Target, the WGR domain of the ADP-ribosyltransferase PARP3 from Glycine max: GGKIFERDGILYNCAFSVCDQGRGLNDYCVMQLIVVPENRLHLYFKKGRVGDDPNAEERLEEWDNVDGALKEFVRLFEEITGNEFEPWEREKKFQKKPLKF

Starting antibody Fv, with heavy (HC) and light (LC) chains each numbered sequentially: VH: QVQLVQSGAEVKKPGASVKVSCKASGYTFTYNSMHWVRQAPGQGLEWMGRINPKSGETKYAPRLQDRVTMTRDTSTSTVYMELSSLRSEDTAVYYCAREYWDYIDYWGQGTTVTVSS VL: DVVMTQSPLSLPVTLGQPASISCKSSQSLLSDNGDTVLNWFQQRPGQSPRRLIYEASKRASGVPDRFSGSGSGTDFTLKISRVEAEDVGVYYCMQNLQSPYTFGQGTRLEIK

Structure prediction before any mutation:
Amino acid sequence: GGKIFERDGILYNCAFSVCDQGRGLNDYCVMQLIVVPENRLHLYFKKGRVGDDPNAEERLEEWDNVDGALKEFVRLFEEITGNEFEPWEREKKFQKKPLKF
Amino acid sequence: QVQLVQSGAEVKKPGASVKVSCKASGYTFTYNSMHWVRQAPGQGLEWMGRINPKSGETKYAPRLQDRVTMTRDTSTSTVYMELSSLRSEDTAVYYCAREYWDYIDYWGQGTTVTVSS
Amino acid sequence: DVVMTQSPLSLPVTLGQPASISCKSSQSLLSDNGDTVLNWFQQRPGQSPRRLIYEASKRASGVPDRFSGSGSGTDFTLKISRVEAEDVGVYYCMQNLQSPYTFGQGTRLEIK
């Protein structure tokens, strides 16, 4: 369990999917920053194929520095989607990128 | 499969130091804190501290903070606990234990440290 | 420091009968995010401790369903619905809400 981290009106809880029957893609990705005791955060990341959960890539990583966790979350978001995180969340601007979520 | 394999038993004299190692495998070493817990013969469990293997940041039990040092080597996925100025009451089994989702889930096999004259 | 107090410290039980162990904390174990940060561990003779219960009531993987945890705030209970021979050992509660993390004194379960 755990509470999603929020700062400046931004919830750090993202879920993505892509479906492309022509290329055989039916994938998902979940990214979260989770509040844990003693001023720590967990960075949760899961990426997999729908219906193939045992083979999903999963990362649960403890951070003892909030700013470091935020930077890594943003870095992963941009790596996965090809979009900048803050415009996506604050302004809801998103460009679908080739081979990205 | 997560495994925590600790170094072998140690016999020390009062005033010496001991350094116990704990090698982790089966997960990404830098993602999760490692704890050290000790158990004197016939006694309960005492938390000694934790280390975040990514940052090296430590938190020690106040009773031990002047004598305990925890370190890690990310290239070998190994954490170390060093206890200095040993006394007979430091005779115990020393365990490393991994934290996952804020809870301790896996324990090493334990390392017996005996402090005797 | 958060003081964890277990009772009883010794618990002889007839095989097949239920067992109940109490753990009380000196302060609430409810975290800011609504989780109750209370764990139970089992230590069989000659072995390392193993996780039984986390978040006061959630069974760890591989733990038989005869084990259950309950409680909130400062009062917690571990129950074994039907004690088996393999359940002999010492049971510890532990809080990891704040450092230093602290354990109860342990409850030794024996078959009488």
């Amino acid at each position: 369990g755990g509470k999603i981290f929020e700062r400046d009106g931004i919830l750090y809880n993202c879920a993505f999917s892509v479906c492309d029957q022509g290329r055989g893609l039916n994938d998902y990705c979940v990214m979260q920053l989770i509040v844990v005791p003693e001023n720590r955060l967990h960075l949760y990341f899961k990426k997999g194929r729908v219906g193939d959960d045992p083979n999903a890539e999963e990362r649960l990583e403890e951070w003892d520095n909030v700013d470091g966790a935020l930077k890594e979350f943003v870095r992963l978001f941009e790596e996965i989607t090809g979009n900048e995180f803050e415009p996506w969340e604050r302004e809801k601007k998103f460009q679908k990128k080739p081979l990205k979520f | 499969q997560v495994q925590l394999v600790q170094s072998g038993a140690e016999v020390k004299k009062p005033g010496a130091s001991v350094k116990v190692s704990c090698k982790a495998s089966g997960y990404t070493f830098t993602y999760n804190s490692m704890h050290w817990v000790r158990q004197a013969p016939g006694q309960g469990l005492e938390w000694m501290g934790r280390i975040n293997p990514k940052s090296g940041e430590t938190k020690y039990a106040p009773r031990l903070q002047d004598r305990v040092t925890m370190t890690r080597d990310t290239s070998t996925s190994t954490v170390y606990m060093e206890l200095s100025s040993l006394r007979s009451e430091d005779t115990a089994v020393y365990y490393c234990a991994r934290e996952y989702w804020d809870y301790i889930d896996y324990w090493g096999q334990g390392t017996t440290v005996t402090v005797s004259s | 420091d958060v003081v964890m107090t277990q009772s009883p410290l010794s618990l002889p039980v007839t095989l097949g009968q239920p067992a109940s162990i109490s753990c009380k904390s000196s302060q609430s174990l409810l975290s800011d995010n609504g989780d109750t940060v209370l764990n139970w561990f089992q230590q069989r003779p000659g072995q390392s401790p193993r996780r039984l219960i986390y978040e006061a009531s959630k069974r760890a993987s591989g733990v038989p369903d005869r084990f259950s945890g309950s409680g909130s705030g400062t009062d917690f209970t571990l129950k074994i619905s039907r004690v088996e021979a393999e359940d002999v050992g010492v049971y510890y509660c532990m809080q990891n809400l704040q450092s230093p993390y602290t354990f109860g004194q342990g409850t030794r379960l024996e078959i009488k």

All structures and outcomes here are computed predictions, not laboratory measurements.

## Variant 1

What happens on changing HC serine 33 to asparagine and HC asparagine 52 to arginine?

Result: The variant ranks far worse than the start. HC Ser33 and Asn52 originally hydrogen-bond to target Glu62 and Asp64, respectively. No reliable pose emerges with the replacements, so the cause is uncertain.

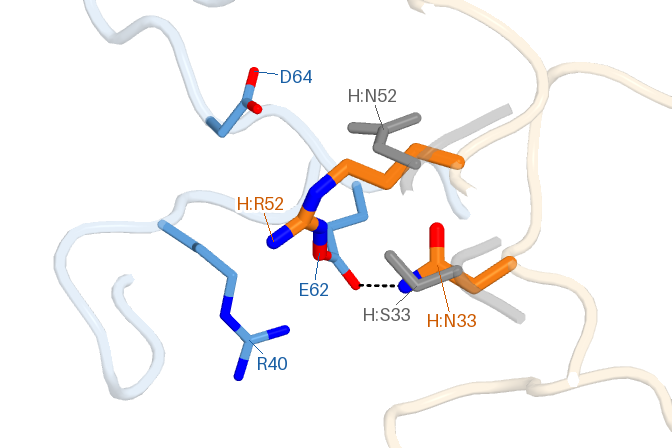
HC serine 33 to asparagine and asparagine 52 to arginine (old gray, new orange), with target Arg40, Glu62 and Asp64 (blue). The close-ups each come from a single predicted structure, whose polar contacts are dashed; the text follows the consensus of the predictions, so the two can differ.

## Variant 2

How do HC lysine 54 to arginine, HC aspartate 102 to isoleucine and LC serine 31 to aspartate fare?

Result: Together they are predicted to be helpful, and this becomes the working design. HC Arg54 keeps lysine's salt bridge to target Glu61 and adds one to Asp64. HC Ile102 gives up a bridge to target Arg40 but extends nonpolar packing from Val36 to Pro37, which LC Asp31 just grazes. No single change can be credited.

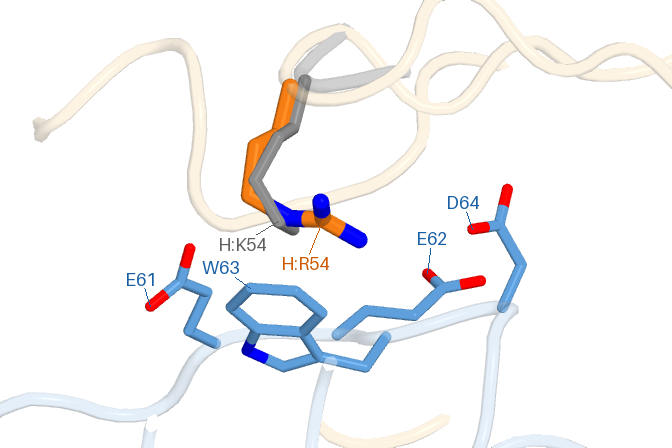
HC lysine 54 to arginine, with target Glu61, Trp63 and Asp64.

## Variant 3

What about HC arginine 54 to histidine, HC glutamate 57 to tyrosine and LC serine 99 to asparagine?

Result: The ranking hardly moves. HC His54 loses the salt bridges and LC Asn99 the hydrogen bonds to target Glu38. HC Tyr57 removes a negative charge beside target Asp64, which may compensate.

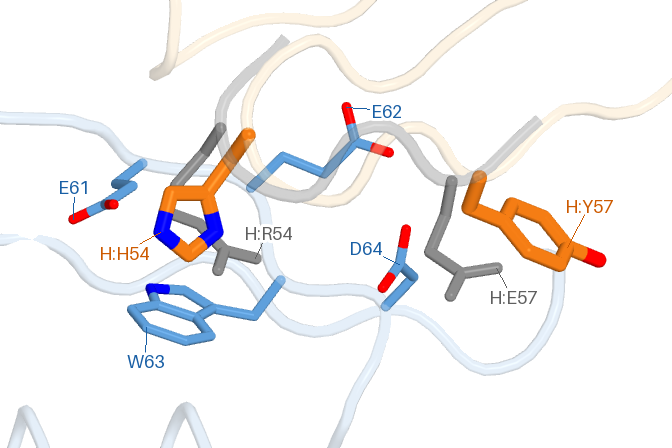
HC arginine 54 to histidine and glutamate 57 to tyrosine, with target Glu61, Trp63 and Asp64.

## Variant 4

What if HC glutamate 57 to tyrosine accompanies HC glutamate 99 to aspartate?

Result: The pair is predicted to be harmless, without benefit. HC Tyr57 rests against target Asp64. The shorter HC Asp99 loses the salt bridge to target Arg40, while HC Arg50 gains one to target Glu62.

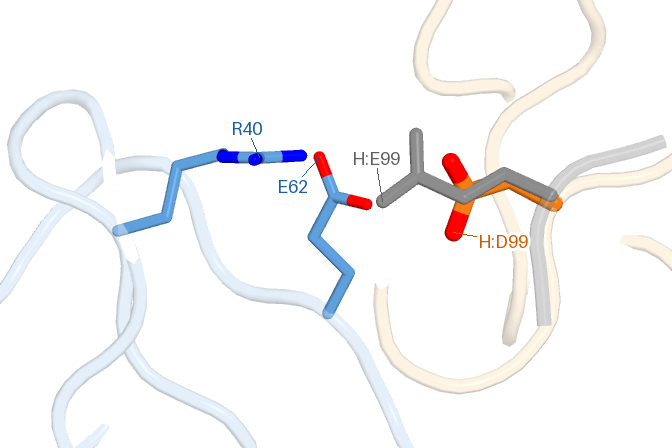
HC glutamate 99 to aspartate, with target Arg40 and Glu62.

## Variant 5

What follows from HC tyrosine 31 to aspartate, HC asparagine 52 to tyrosine and HC arginine 54 to methionine?

Result: This variant is far inferior by the score and cannot be placed reliably. Adding an acid and removing a base near target Glu61 may suit this acidic stretch poorly.

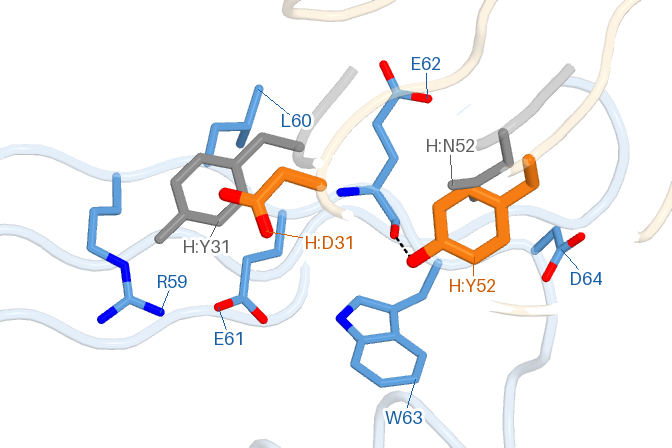
HC tyrosine 31 to aspartate and asparagine 52 to tyrosine, with target Arg59 through Asp64.

## Variant 6

What does HC glutamate 57 to tyrosine do alone?

Result: It ranks about level with the working design. The like-charge pairing with target Asp64 disappears, but so do LC hydrogen bonds to target Lys3 and Glu38, possibly cancelling any gain.

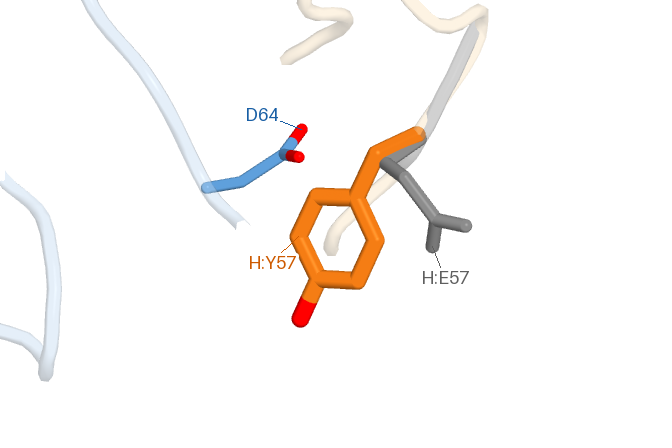
HC glutamate 57 to tyrosine, with target Asp64.

## Variant 7

And HC glutamate 57 to tyrosine with HC isoleucine 102 to glycine?

Result: The pair ranks slightly better, and both changes enter the working design. HC Tyr57 lies against target Asp64, while HC Gly102 surrenders most packing on target Val36 and Pro37. HC Arg50 gains salt bridges to target Glu62 and Asp64, though HC Arg54 loses its bridge to target Glu61. Glycine may let the loops settle differently.

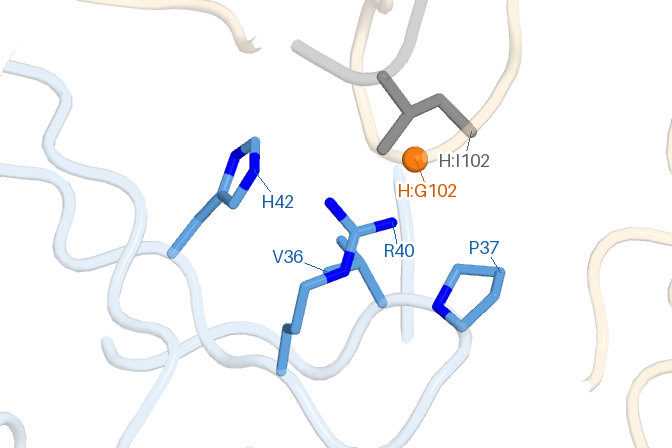
HC isoleucine 102 to glycine, with target Val36, Pro37, Arg40 and His42.

## Variant 8

How does HC tryptophan 101 to alanine fare?

Result: The change is predicted to be harmful. Tryptophan's broad ring covers target Ile34, His42 and Leu60, whereas alanine only brushes the last two. Lost packing is the likely cost.

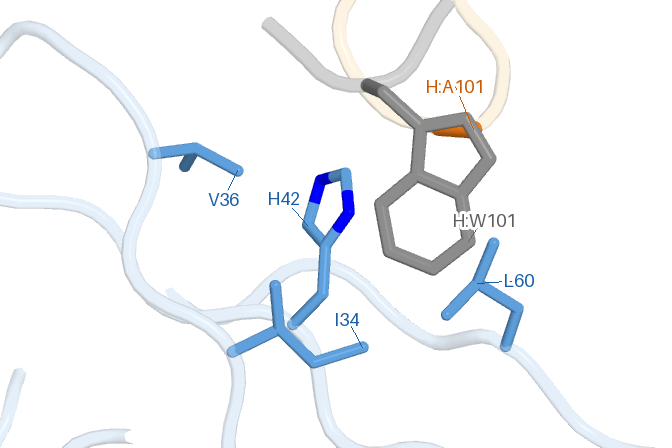
HC tryptophan 101 to alanine, with target Ile34, His42 and Leu60.

## Variant 9

What comes of HC tyrosine 31 to methionine?

Result: Methionine is inferior by the score. It preserves packing against target Arg59 and Leu60 but loses the hydrogen bond to the Glu58 backbone, suggesting that tyrosine's hydroxyl contributes.

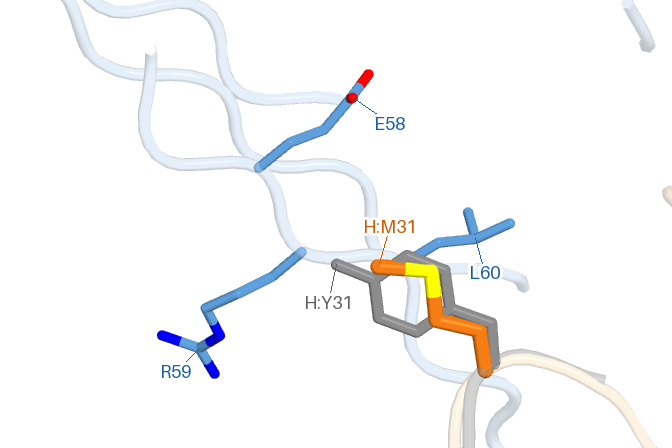
HC tyrosine 31 to methionine, with target Glu58, Arg59 and Leu60.

## Variant 10

What about HC serine 33 to lysine with LC leucine 97 to asparagine?

Result: The pair ranks far worse. HC Lys33 forms salt bridges to target Glu62 and Asp64, but HC Arg50 loses those same partners, and the lysine sits near target Arg40. Competition and repulsion may be responsible. LC position 97 only skims target Glu38 either way, though its effect is not isolated.

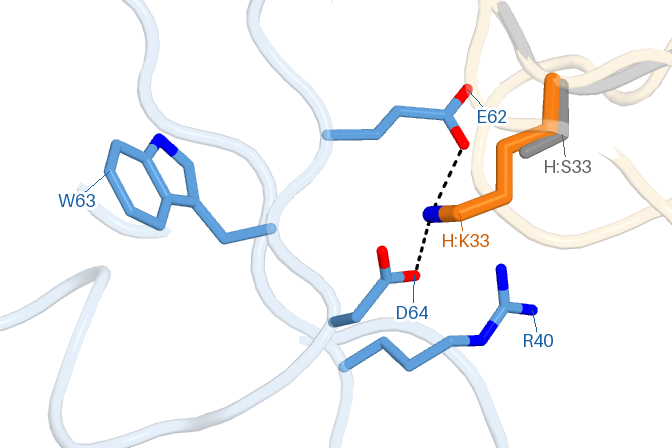
HC serine 33 to lysine, with target Arg40, Glu62 and Asp64.

## Variant 11

How do HC arginine 50 to aspartate and HC arginine 54 to asparagine perform?

Result: They are predicted to be very harmful, leaving no trustworthy pose. HC Arg50 pairs with target Glu38, Glu62 and Asp64, which would probably repel aspartate. Losing HC Arg54's packing against target Glu61 and Trp63 may also matter.

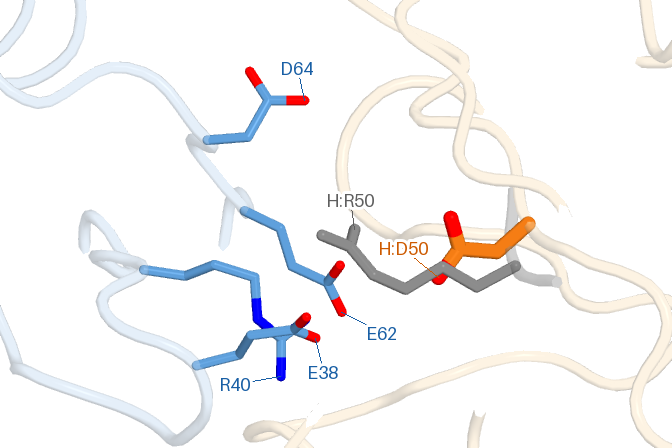
HC arginine 50 to aspartate, with target Glu38, Arg40, Glu62 and Asp64.

## Variant 12

What happens with HC serine 33 to tyrosine and HC tyrosine 57 to alanine?

Result: The variant roughly ties with the working design. The pose shifts, and HC Tyr33 leans on target Arg40 and Glu62, perhaps offsetting the packing that HC Ala57 loses at target Asp64.

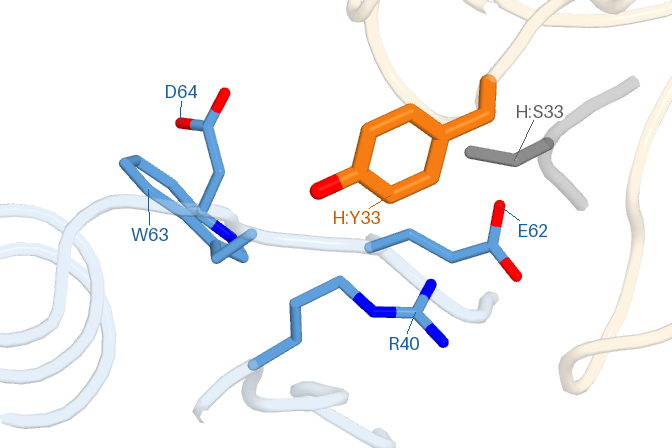
HC serine 33 to tyrosine, with target Arg40 and Glu62.

## Variant 13

What does reverting HC tyrosine 57 to glutamate do?

Result: The reversal ranks worse. Negative charge returns beside target Asp64, which loses its hydrogen bond from HC Asn52. Repulsion is plausible but seems to depend on context, since the two residues ranked alike alongside HC Ile102.

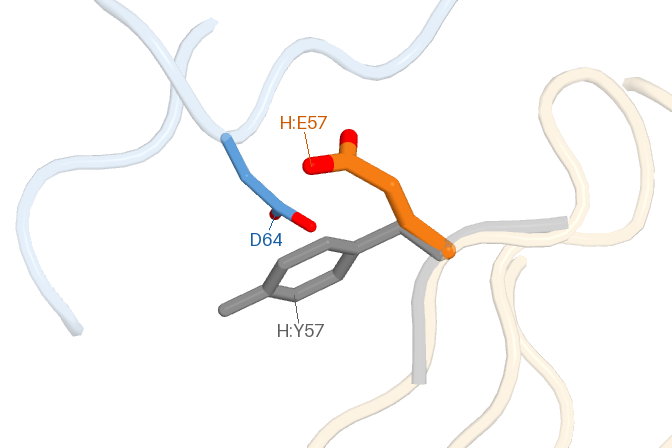
HC tyrosine 57 to glutamate, with target Asp64.

## Variant 14

What about HC threonine 30 to isoleucine, HC arginine 54 to tyrosine and HC glutamate 99 to glutamine?

Result: By the score, this set is far inferior. HC Gln99 trades the salt bridge to target Arg40 for hydrogen bonds, HC Tyr54 keeps only the contact with target Trp63, and HC Ile30 makes no lasting contact. Losing either charge could contribute.

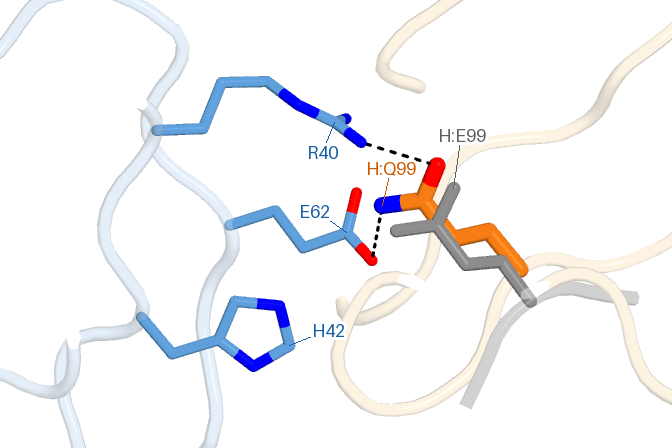
HC glutamate 99 to glutamine, with target Arg40 and Glu62.

## Variant 15

How does HC glutamate 99 to aspartate fare alone?

Result: It is superior by the score and joins the working design. HC Asp99 keeps the salt bridge to target Arg40, which gains hydrogen bonds from LC Tyr101 and the HC Gly102 backbone. Variant 4, differing only in having HC Ile102, showed no gain, so the shorter acid may need the room glycine leaves.

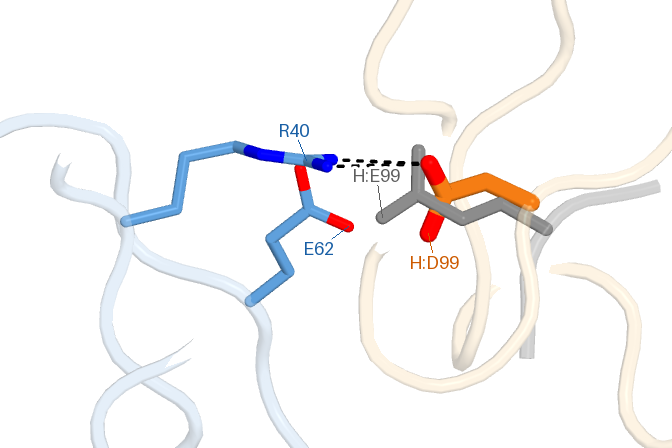
HC glutamate 99 to aspartate, with target Arg40 and Glu62.

## Variant 16

What follows from HC arginine 50 to aspartate, LC asparagine 33 to valine and LC tyrosine 101 to asparagine?

Result: The combination ranks far worse, with no dependable pose. It removes HC Arg50's positive charge and the LC tyrosine that bonds to target Glu38 and Arg40, and alters the residue facing target Lys3. Their separate costs are unknown.

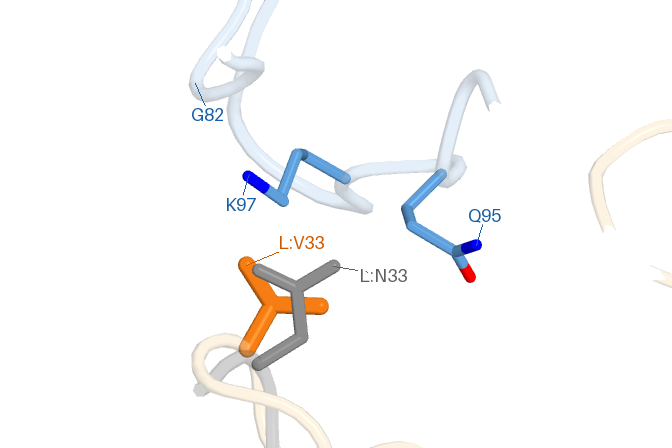
LC asparagine 33 to valine, with the old binder overlaid on the new pose and target Gly82, Gln95 and Lys97.

## Variant 17

What do LC asparagine 33 to tryptophan and LC lysine 58 to tryptophan bring?

Result: Together they are predicted to be harmless, but no improvement. LC Trp33 retains the backbone hydrogen bond to target Lys3 and adds packing against Asn39. LC Trp58 finds no steady partner.

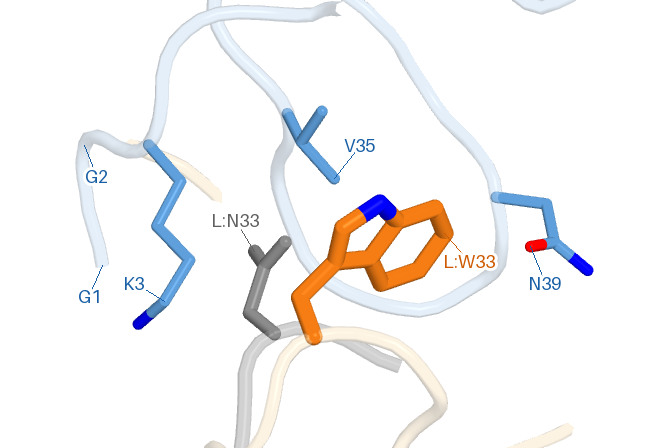
LC asparagine 33 to tryptophan, with target Lys3, Val35 and Asn39.

## Variant 18

How about HC arginine 50 to lysine, HC tyrosine 57 to lysine and HC glycine 102 to glutamate?

Result: The trio is predicted to be very harmful. HC Lys50 bridges to target Glu38 but misses Glu62 and Asp64, while HC Lys57 merely lies against the latter. HC Glu102 pairs with target Arg40 yet approaches its acidic neighbor Glu62. A disrupted charge network is a plausible cause.

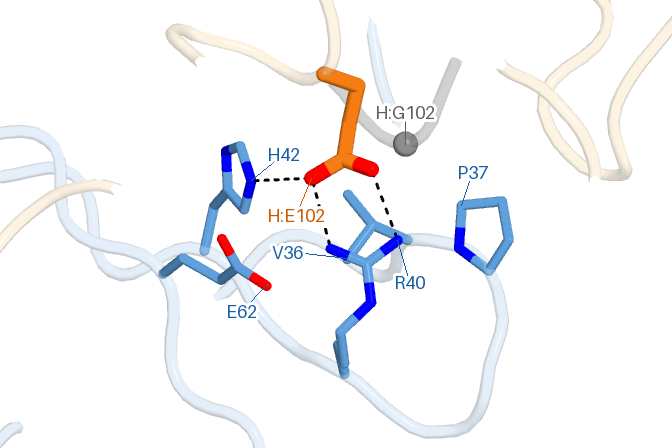
HC glycine 102 to glutamate, with target Val36, Arg40, His42 and Glu62.

## Variant 19

What comes of HC asparagine 52 to leucine?

Result: The ranking is essentially unchanged. Hydrogen bonds to target Glu62 and Asp64 give way to packing along Glu62, Trp63 and Asp64, apparently an even trade.

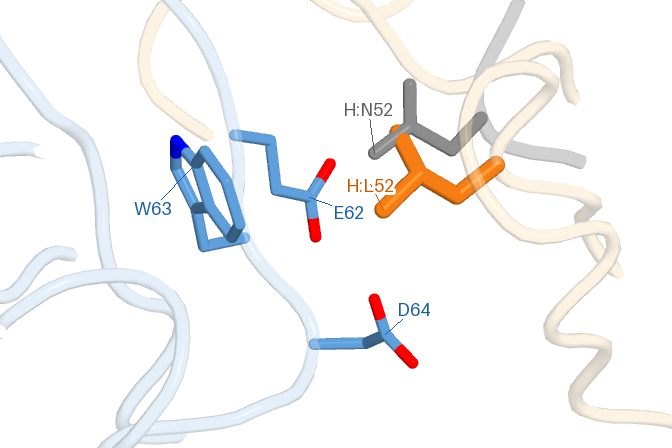
HC asparagine 52 to leucine, with target Glu62, Trp63 and Asp64.

## What the predictions favor

The best design is variant 15, which ranks far better than the start, with moderate confidence in its predicted interface. It carries HC Arg54, Tyr57, Asp99 and Gly102, plus LC Asp31.

Final sequences: VH: QVQLVQSGAEVKKPGASVKVSCKASGYTFTYNSMHWVRQAPGQGLEWMGRINPRSGYTKYAPRLQDRVTMTRDTSTSTVYMELSSLRSEDTAVYYCARDYWGYIDYWGQGTTVTVSS VL: DVVMTQSPLSLPVTLGQPASISCKSSQSLLDDNGDTVLNWFQQRPGQSPRRLIYEASKRASGVPDRFSGSGSGTDFTLKISRVEAEDVGVYYCMQNLQSPYTFGQGTRLEIK

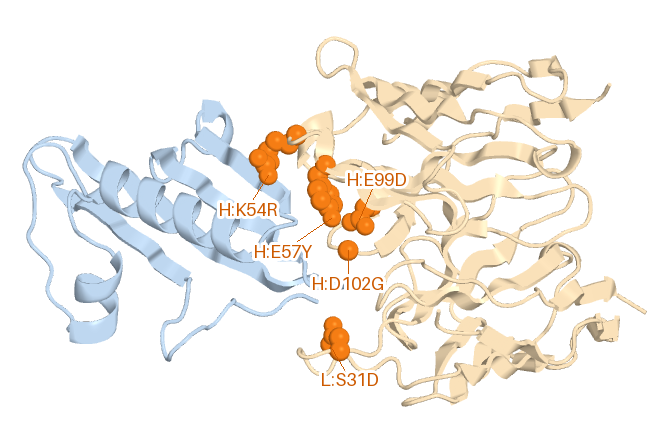
The final complex, with the target pale blue, the binder pale orange and side chains differing from the start as orange spheres.

The predictions favor matching the target's mixed charges: arginine at HC 50 for target Glu38, Glu62 and Asp64, and a short acid at HC 99, alongside glycine at HC 102, for target Arg40. They also favor tryptophan at HC 101 over target Ile34, His42 and Leu60, a hydrogen-bonding tyrosine at HC 31, and an uncharged residue at HC 57. HC 52 tolerates leucine, and LC 33 appears to accept bulk.

They disfavor shrinking HC Trp101, swapping HC Tyr31 for methionine, or restoring the acid at HC 57. Replacing HC Arg50, neutralizing HC 99 and placing lysine at HC 33 also look risky, although that evidence comes only from combined changes.